# Fitting a minibinder to a bacterial M67 family peptidase

A surface that mixes exposed aromatic rings with charged groups poses a double problem: a binder must cover the rings without stranding the charges away from water or a partner. A bacterial M67 family peptidase presented such a surface to a 91-residue minibinder. All structures and changes in binding described here came from computation, not experiment.

Target sequence, possibly a single domain: MCNSRWWLQIFKWWCLVVIIKEEINNQLKRICEVGFPDEVCGVLIGKIEDNNFVISDFKICENTNHERSIDRYELNPKDFMSAEKYAKNHGLDIVGIYHSHPSHPAIASETDKLYAWPGFIYLIYSIYENHYKDLIGWIINEELDKFEATKISIS

Starting binder: DEREREARALADEFIERLDAFASRFERLRAYSRISRDSDGELYLMIMVTFRRRDGRPSRVSRMFFLLDPSARAAFEAFLAELDAEAEEAER

This is the structural model for those sequences.
């Protein structure tokens, strides 16, 4: 295969900043708190502008992991598909996924990394005793094959 | 069974056509994954990333339930969307 390193510098999704509206962030915090002790999940809706993930909406998705819903999440693909249609109808895209970590830090697990898509942003909300504790955004660094924390700016 | 074979054959066709589309563009990468939902239905997830001429990154994704009668029409619409995005990115 031809060694073309220029494309790696062009497609550095892990260098992007996440911009989320304060109201959206507050709603996601509450959704994650209400779901405690279960892991909740859904999709982040917005667009990529000026090398930033701009999050302006979201949808809740069913967590279909019935074996251990408080340990892992599995996002219902029919809810994802419905959110795709909603986003398109509003001139937007799905830009990422959120989920909660009940009684655990907002650190991405090896499983989170294994199932992650390049180019999606992953927001993890840590909830302890039914209260929001921390938010970390994660994205795949394709050059190093690892999840990296991203900068989050609340607007 | 026959339904599973039909679904996988459609997924293979979509992936092959996506790869052919993606091969036309040096700044575009395509990813796909076949998965099964909790009811056992096969679906195909596609993610396409590319870099616009001004350096901005761009990304489009779509999900297809392979036994849904509308899956083929939805895939044709998705390719048309990709073509428009790729042409605009080249400007």
């Amino acid at each position: 295969m031809c060694n073309s390193r220029w494309w790696l510098q062009i497609f550095k999704w892990w260098c992007l900043v996440v911009i989320i509206k304060e109201e959206i962030n507050n709603q996601l915090k509450r959704i994650c708190e209400v779901g405690f002790p279960d892991e909740v999940c859904g999709v982040l809706i917005g667009k990529i502008e000026d090398n930033n993930f701009v999050i302006s909406d979201f949808k809740i998705c069913e967590n279909t992991n019935h074996e251990r819903s408080i340990d892992r999440y599995e996002l219902n693909p029919k809810d994802f598909m419905s959110a795709e249609k909603y986003a398109k109808n509003h001139g937007l895209d799905i830009v990422g996924i959120y989920h909660s970590h009940p009684s655990h830090p907002a650190i991405a697990s090896e499983t989170d990394k294994l199932y992650a898509w390049p180019g999606f942003i992953y927001l993890i909300y840590s909830i302890y005793e039914n209260h929001y504790k921390d938010l970390i955004g994660w994205i795949i660094n394709e050059e190093l094959d690892k999840f990296e924390a991203t900068k989050i700016s609340i607007s | 069974d026959e339904r599973e074979r039909e679904a996988r054959a459609l997924a293979d066709e979509f992936i092959e056509r996506l790869d052919a589309f993606a091969s036309r563009f040096e700044r575009l990468r395509a990813y796909s994954r076949i998965s099964r939902d909790s009811d056992g239905e096969l679906y195909l997830m596609i993610m396409v990333t590319f870099r616009r001429r001004d350096g901005r990154p761009s990304r489009v994704s779509r999900m297809f339930f392979l036994l849904d009668p509308s899956a083929r029409a939805a895939f044709e619409a998705f390719l048309a969307e990709l073509d428009a995005e790729a042409e605009e990115a080249e400007r």

The binder faced the target with three β-strands. Each step altered the template, meaning the best design so far, and was compared with it.

## Step 1: p.Tyr31Arg

Binder Tyr31, in the first strand, lay against the target's Trp117 and Pro118 and hydrogen-bonded to Glu142. Its replacement by arginine was computed to be strongly unfavorable. Arginine reached Pro118 and formed a salt bridge with Glu142, but lost Trp117, and the binder shifted. An ion pair was apparently poor compensation for the ring.

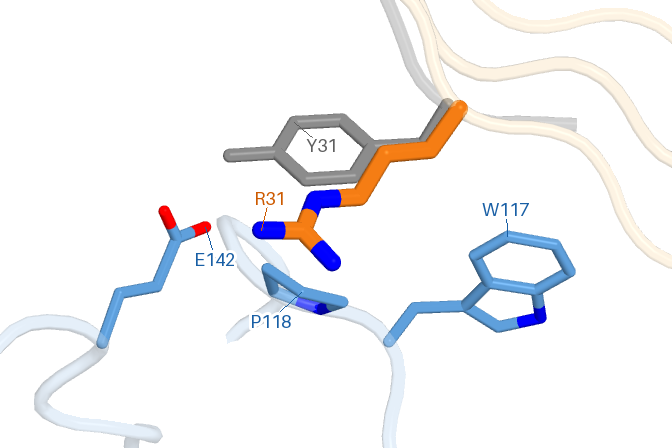
The p.Tyr31Arg replacement near target Trp117, Pro118 and Glu142, with the old side chain gray, the new one orange and target residues blue. Throughout, dashed lines are the polar contacts of just the one model drawn; only those that persist from model to model count as bonds in the text.

## Step 2: p.Arg27Met

Methionine replaced the binder's loop residue Arg27, which had no stable target contact. The variant ranked lower. Methionine only grazed target Phe11, while the binder moved and its Asp39 lost a salt bridge to target Lys78. So little new nonpolar contact may not have offset that disturbance.

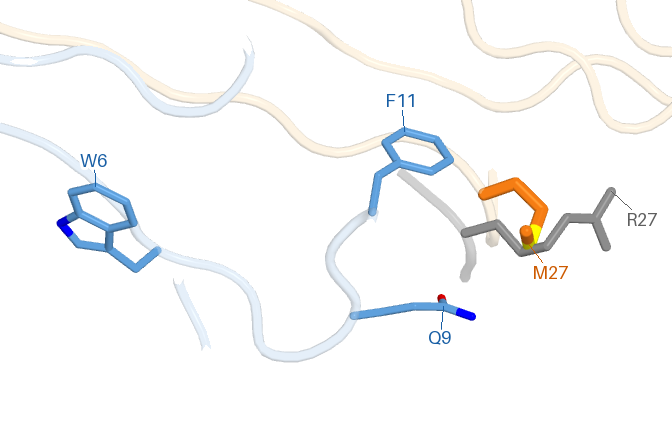
The p.Arg27Met replacement near target Trp6, Gln9 and Phe11.

## Step 3: p.Arg33Gln

In the binder's first strand, Arg33 rested on target Trp117. Glutamine here was expected to reduce affinity sharply. It still touched Trp117, although binder Met63 lost a backbone hydrogen bond to target Glu84. A plausible explanation was that a neutral amide could not reproduce the attraction between a cation and an aromatic face.

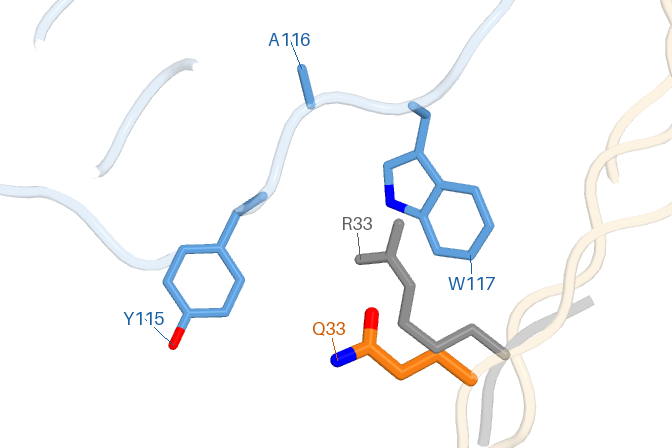
The p.Arg33Gln replacement beside target Tyr115, Ala116 and Trp117.

## Step 4: p.Ser58Lys

Ser58, in the binder's third strand, made no persistent contact with the target. Introducing lysine was computed to be unfavorable. Lysine found no partner either, yet the binder shifted and its Met45 separated from target Phe120. The contacts did not reveal what caused the movement.

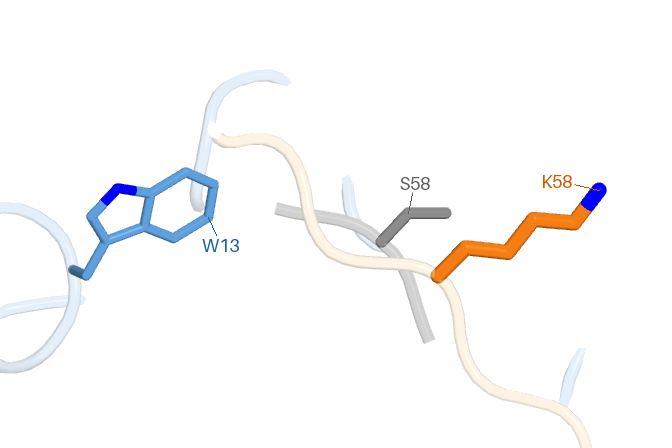
The p.Ser58Lys replacement near target Trp13.

## Step 5: p.Met45Ile and p.Met47Val

Both methionines projected from the binder's second strand onto target Trp117 and Phe120, and Met45 also met Phe80. With isoleucine at 45 and valine at 47, the design ranked far lower, and no reliable bound arrangement emerged. Shorter, β-branched side chains may have failed to reach the rings, but neither replacement could be blamed individually.

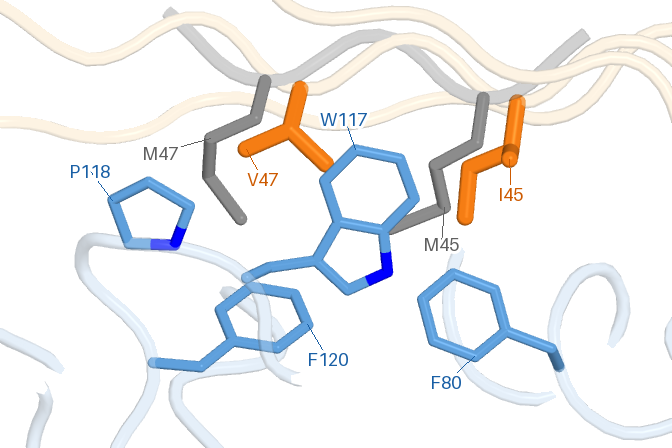
The p.Met45Ile and p.Met47Val replacements near target Phe80, Trp117 and Phe120.

## Step 6: p.Tyr31Ser and p.Asp37Ser

Serine replaced two first-strand binder residues: Tyr31, which contacted target Trp117, Pro118 and Glu142, and Asp37, which touched target Pro77. Together they were expected to reduce affinity. Ser37 kept its contact, whereas Ser31 merely brushed Trp117. As in step 1, removing the ring was a likely cause, though the two effects were not separated.

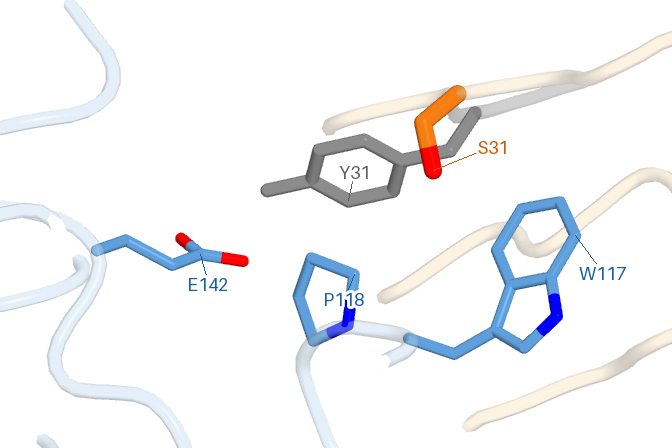
The p.Tyr31Ser replacement near target Trp117, Pro118 and Glu142.

## Step 7: p.Pro57Phe

Pro57, in the binder's third strand, sat against target Trp13 and Leu16. Phenylalanine left the ranking essentially unchanged and was not retained. It contacted target Ile48 and Gly119 instead, and its backbone hydrogen-bonded to Asn51. One set of contacts seemed to have been traded for another of similar value.

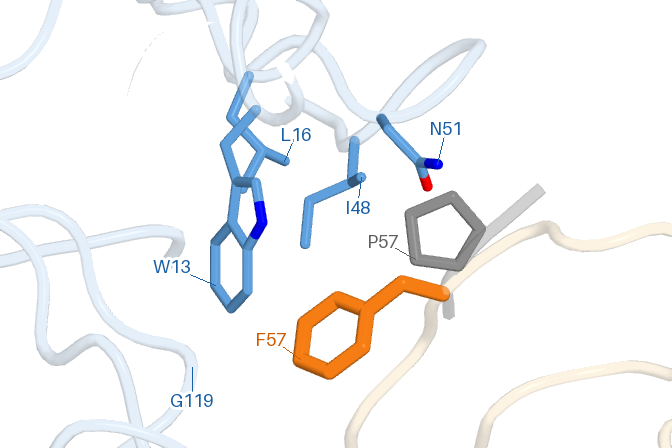
The p.Pro57Phe replacement among target Trp13, Leu16, Ile48, Asn51 and Gly119.

## Step 8: p.Arg51Tyr

From the second strand, binder Arg51 lightly touched target Gln9, Ile10 and Phe11. The tyrosine variant ranked lower. Its ring made no lasting contact, and the binder shifted, losing the Asp39 salt bridge to target Lys78 and the Met63 hydrogen bond to target Glu84. These indirect losses may have accounted for the decline.

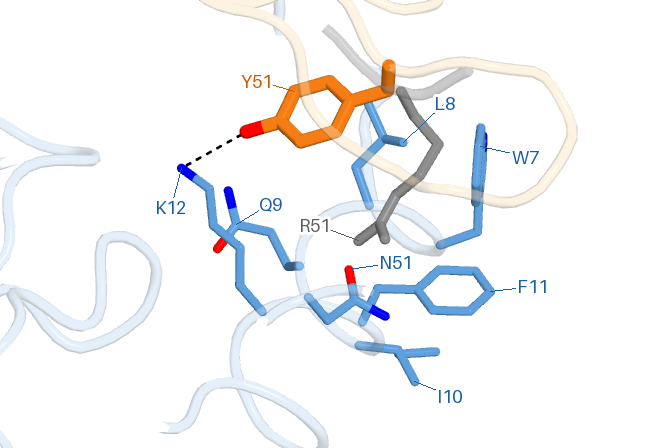
The p.Arg51Tyr replacement near target Gln9, Ile10 and Phe11.

## Step 9: p.Arg59Leu

Arg59, in the binder's third strand, hydrogen-bonded to the backbone of target Ile94 and Gly119 and lay against Gly119 and Phe120. Leucine was computed to be favorable, and this design became the template. It kept the packing against Gly119 and Phe120 without the hydrogen bonds. In these largely nonpolar surroundings, the bonds had probably not repaid the cost of stripping water from a charge.

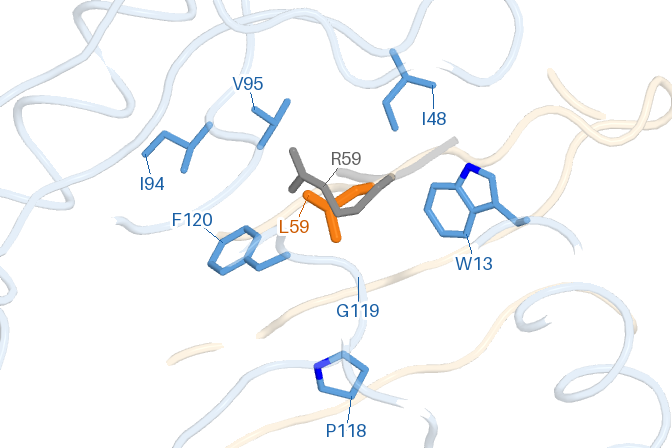
The p.Arg59Leu replacement among target Ile48, Ile94, Val95, Gly119 and Phe120.

## Step 10: p.Ser61Ala

Further along that strand, binder Ser61 skimmed target Phe80, Glu84 and Phe120. Alanine was computed to be neutral, so serine stayed. The methyl group settled against both phenylalanines. Elsewhere, binder Arg62 gained a salt bridge to target Glu84 while binder Arg29 lost one to target Glu142, changes that may have cancelled.

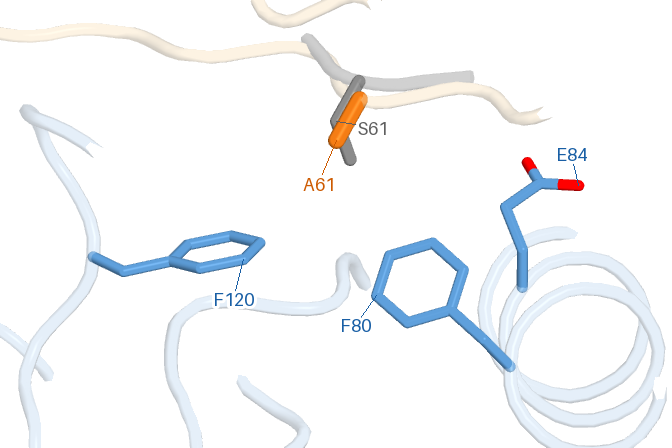
The p.Ser61Ala replacement beside target Phe80, Glu84 and Phe120.

## Step 11: p.Val60Lys

Binder Val60, also in the third strand, had no regular target partner. Lysine was expected to enhance affinity and joined Leu59 in the template. It formed a salt bridge with target Asp93, suggesting that a long, positive side chain could exploit a carboxylate that valine had left unused.

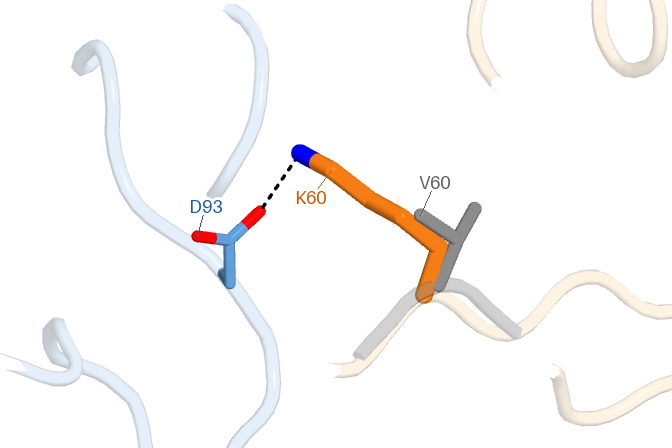
The p.Val60Lys replacement near target Asp93.

## Step 12: p.Lys60Arg

Arginine next replaced binder Lys60, the partner of target Asp93. The design ranked about level with the template, which kept lysine. The salt bridge persisted, so charge and reach appeared to matter more than the shape of the cation.

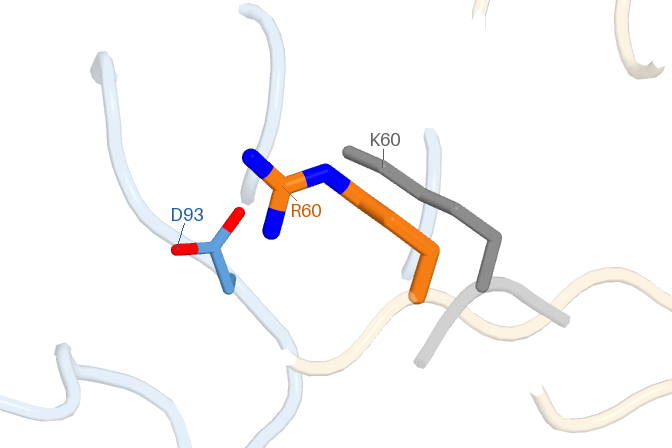
The p.Lys60Arg replacement near target Asp93.

## Step 13: p.Met47Leu and p.Arg56Gln

Binder Met47 covered target Trp117 and Phe120, while Arg56, in the third strand, made glancing contact with target Asn51. With leucine at 47 and glutamine at 56, the design ranked higher, and both were carried forward. Leu47 held both rings and Gln56 grazed target Asp50, although binder Leu59 lost contact with target Gly119. Leucine may have offered more reach than the valine of step 5 and less flexibility than methionine, but its contribution was not isolated.

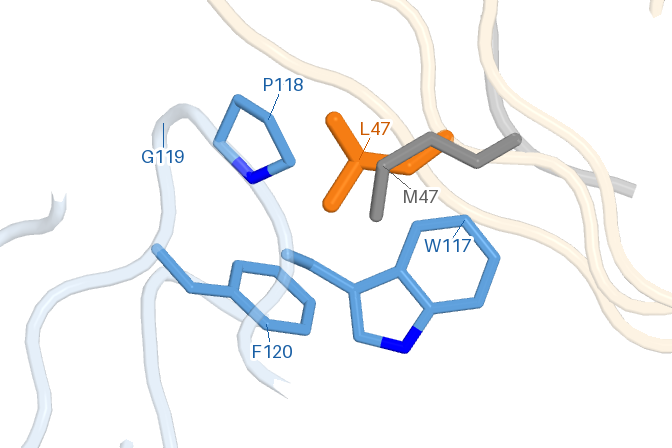
The p.Met47Leu replacement beside target Trp117, Pro118, Gly119 and Phe120.

## Step 14: p.Ser61Thr

In this template, binder Ser61 rested on target Phe80. Threonine was expected to leave affinity much the same and was not adopted. It added contact with target Phe120 and a hydrogen bond to Glu84, but binder Arg62 lost its salt bridge to that glutamate. As with alanine, gains and losses seemed to balance.

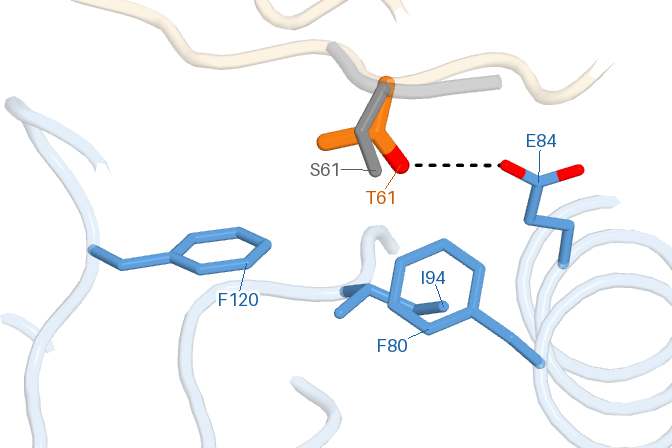
The p.Ser61Thr replacement beside target Phe80, Glu84 and Phe120.

## Step 15: p.Ser38Gln

The binder's loop residue Ser38 only just reached target Thr64. Glutamine made no appreciable difference to the ranking, and the template stood. It met Thr64 more fully, and contacts appeared elsewhere with target Trp6 and Ile10, but these peripheral additions apparently counted for little.

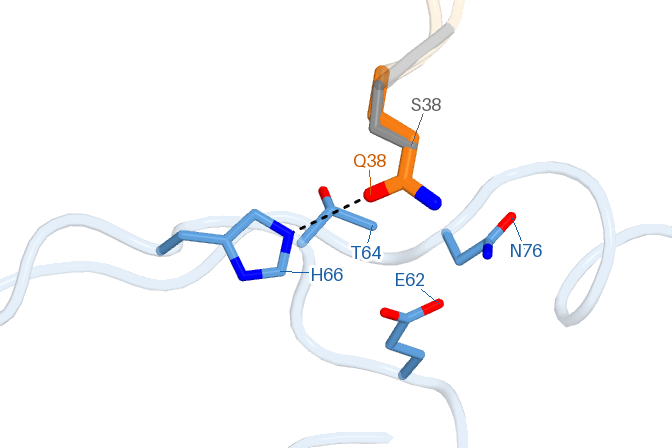
The p.Ser38Gln replacement near target Glu62, Thr64, His66 and Asn76.

## The resulting design

The best design was that of step 13, carrying p.Met47Leu, p.Arg56Gln, p.Arg59Leu and p.Val60Lys. It ranked far higher than the starting binder, and its interface was predicted with confidence.

Final binder: DEREREARALADEFIERLDAFASRFERLRAYSRISRDSDGELYLMILVTFRRRDGQPSLKSRMFFLLDPSARAAFEAFLAELDAEAEEAER

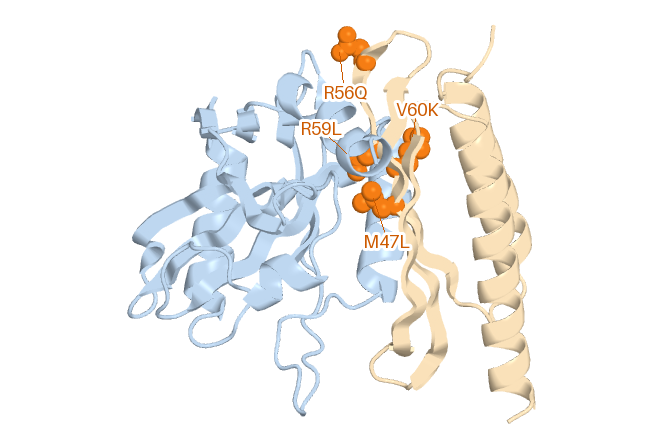
The whole final complex, with the target pale blue, the binder pale orange and side chains that differ from the start shown as orange spheres.

## What the target asked of a binder

The predictions favored nonpolar cover for the target's Phe80, Trp117 and Phe120, supplied by binder Met45, Leu47 and Leu59, the last also reaching target Ile48 and Val95. Target Trp117 was best flanked by tyrosine at binder position 31 and arginine at 33. Binder Tyr43, Met63 and Phe65 covered the region around target Pro77, although alternatives were never tried.

At the polar border, the predictions favored lysine or arginine at binder position 60, opposite target Asp93. Position 61 tolerated serine, alanine or threonine. They disfavored removing the ring at 31 or the cation at 33, shortening 45 and 47 together, keeping arginine at 59, and introducing side chains that found little to touch, as at 27, 51 and 58.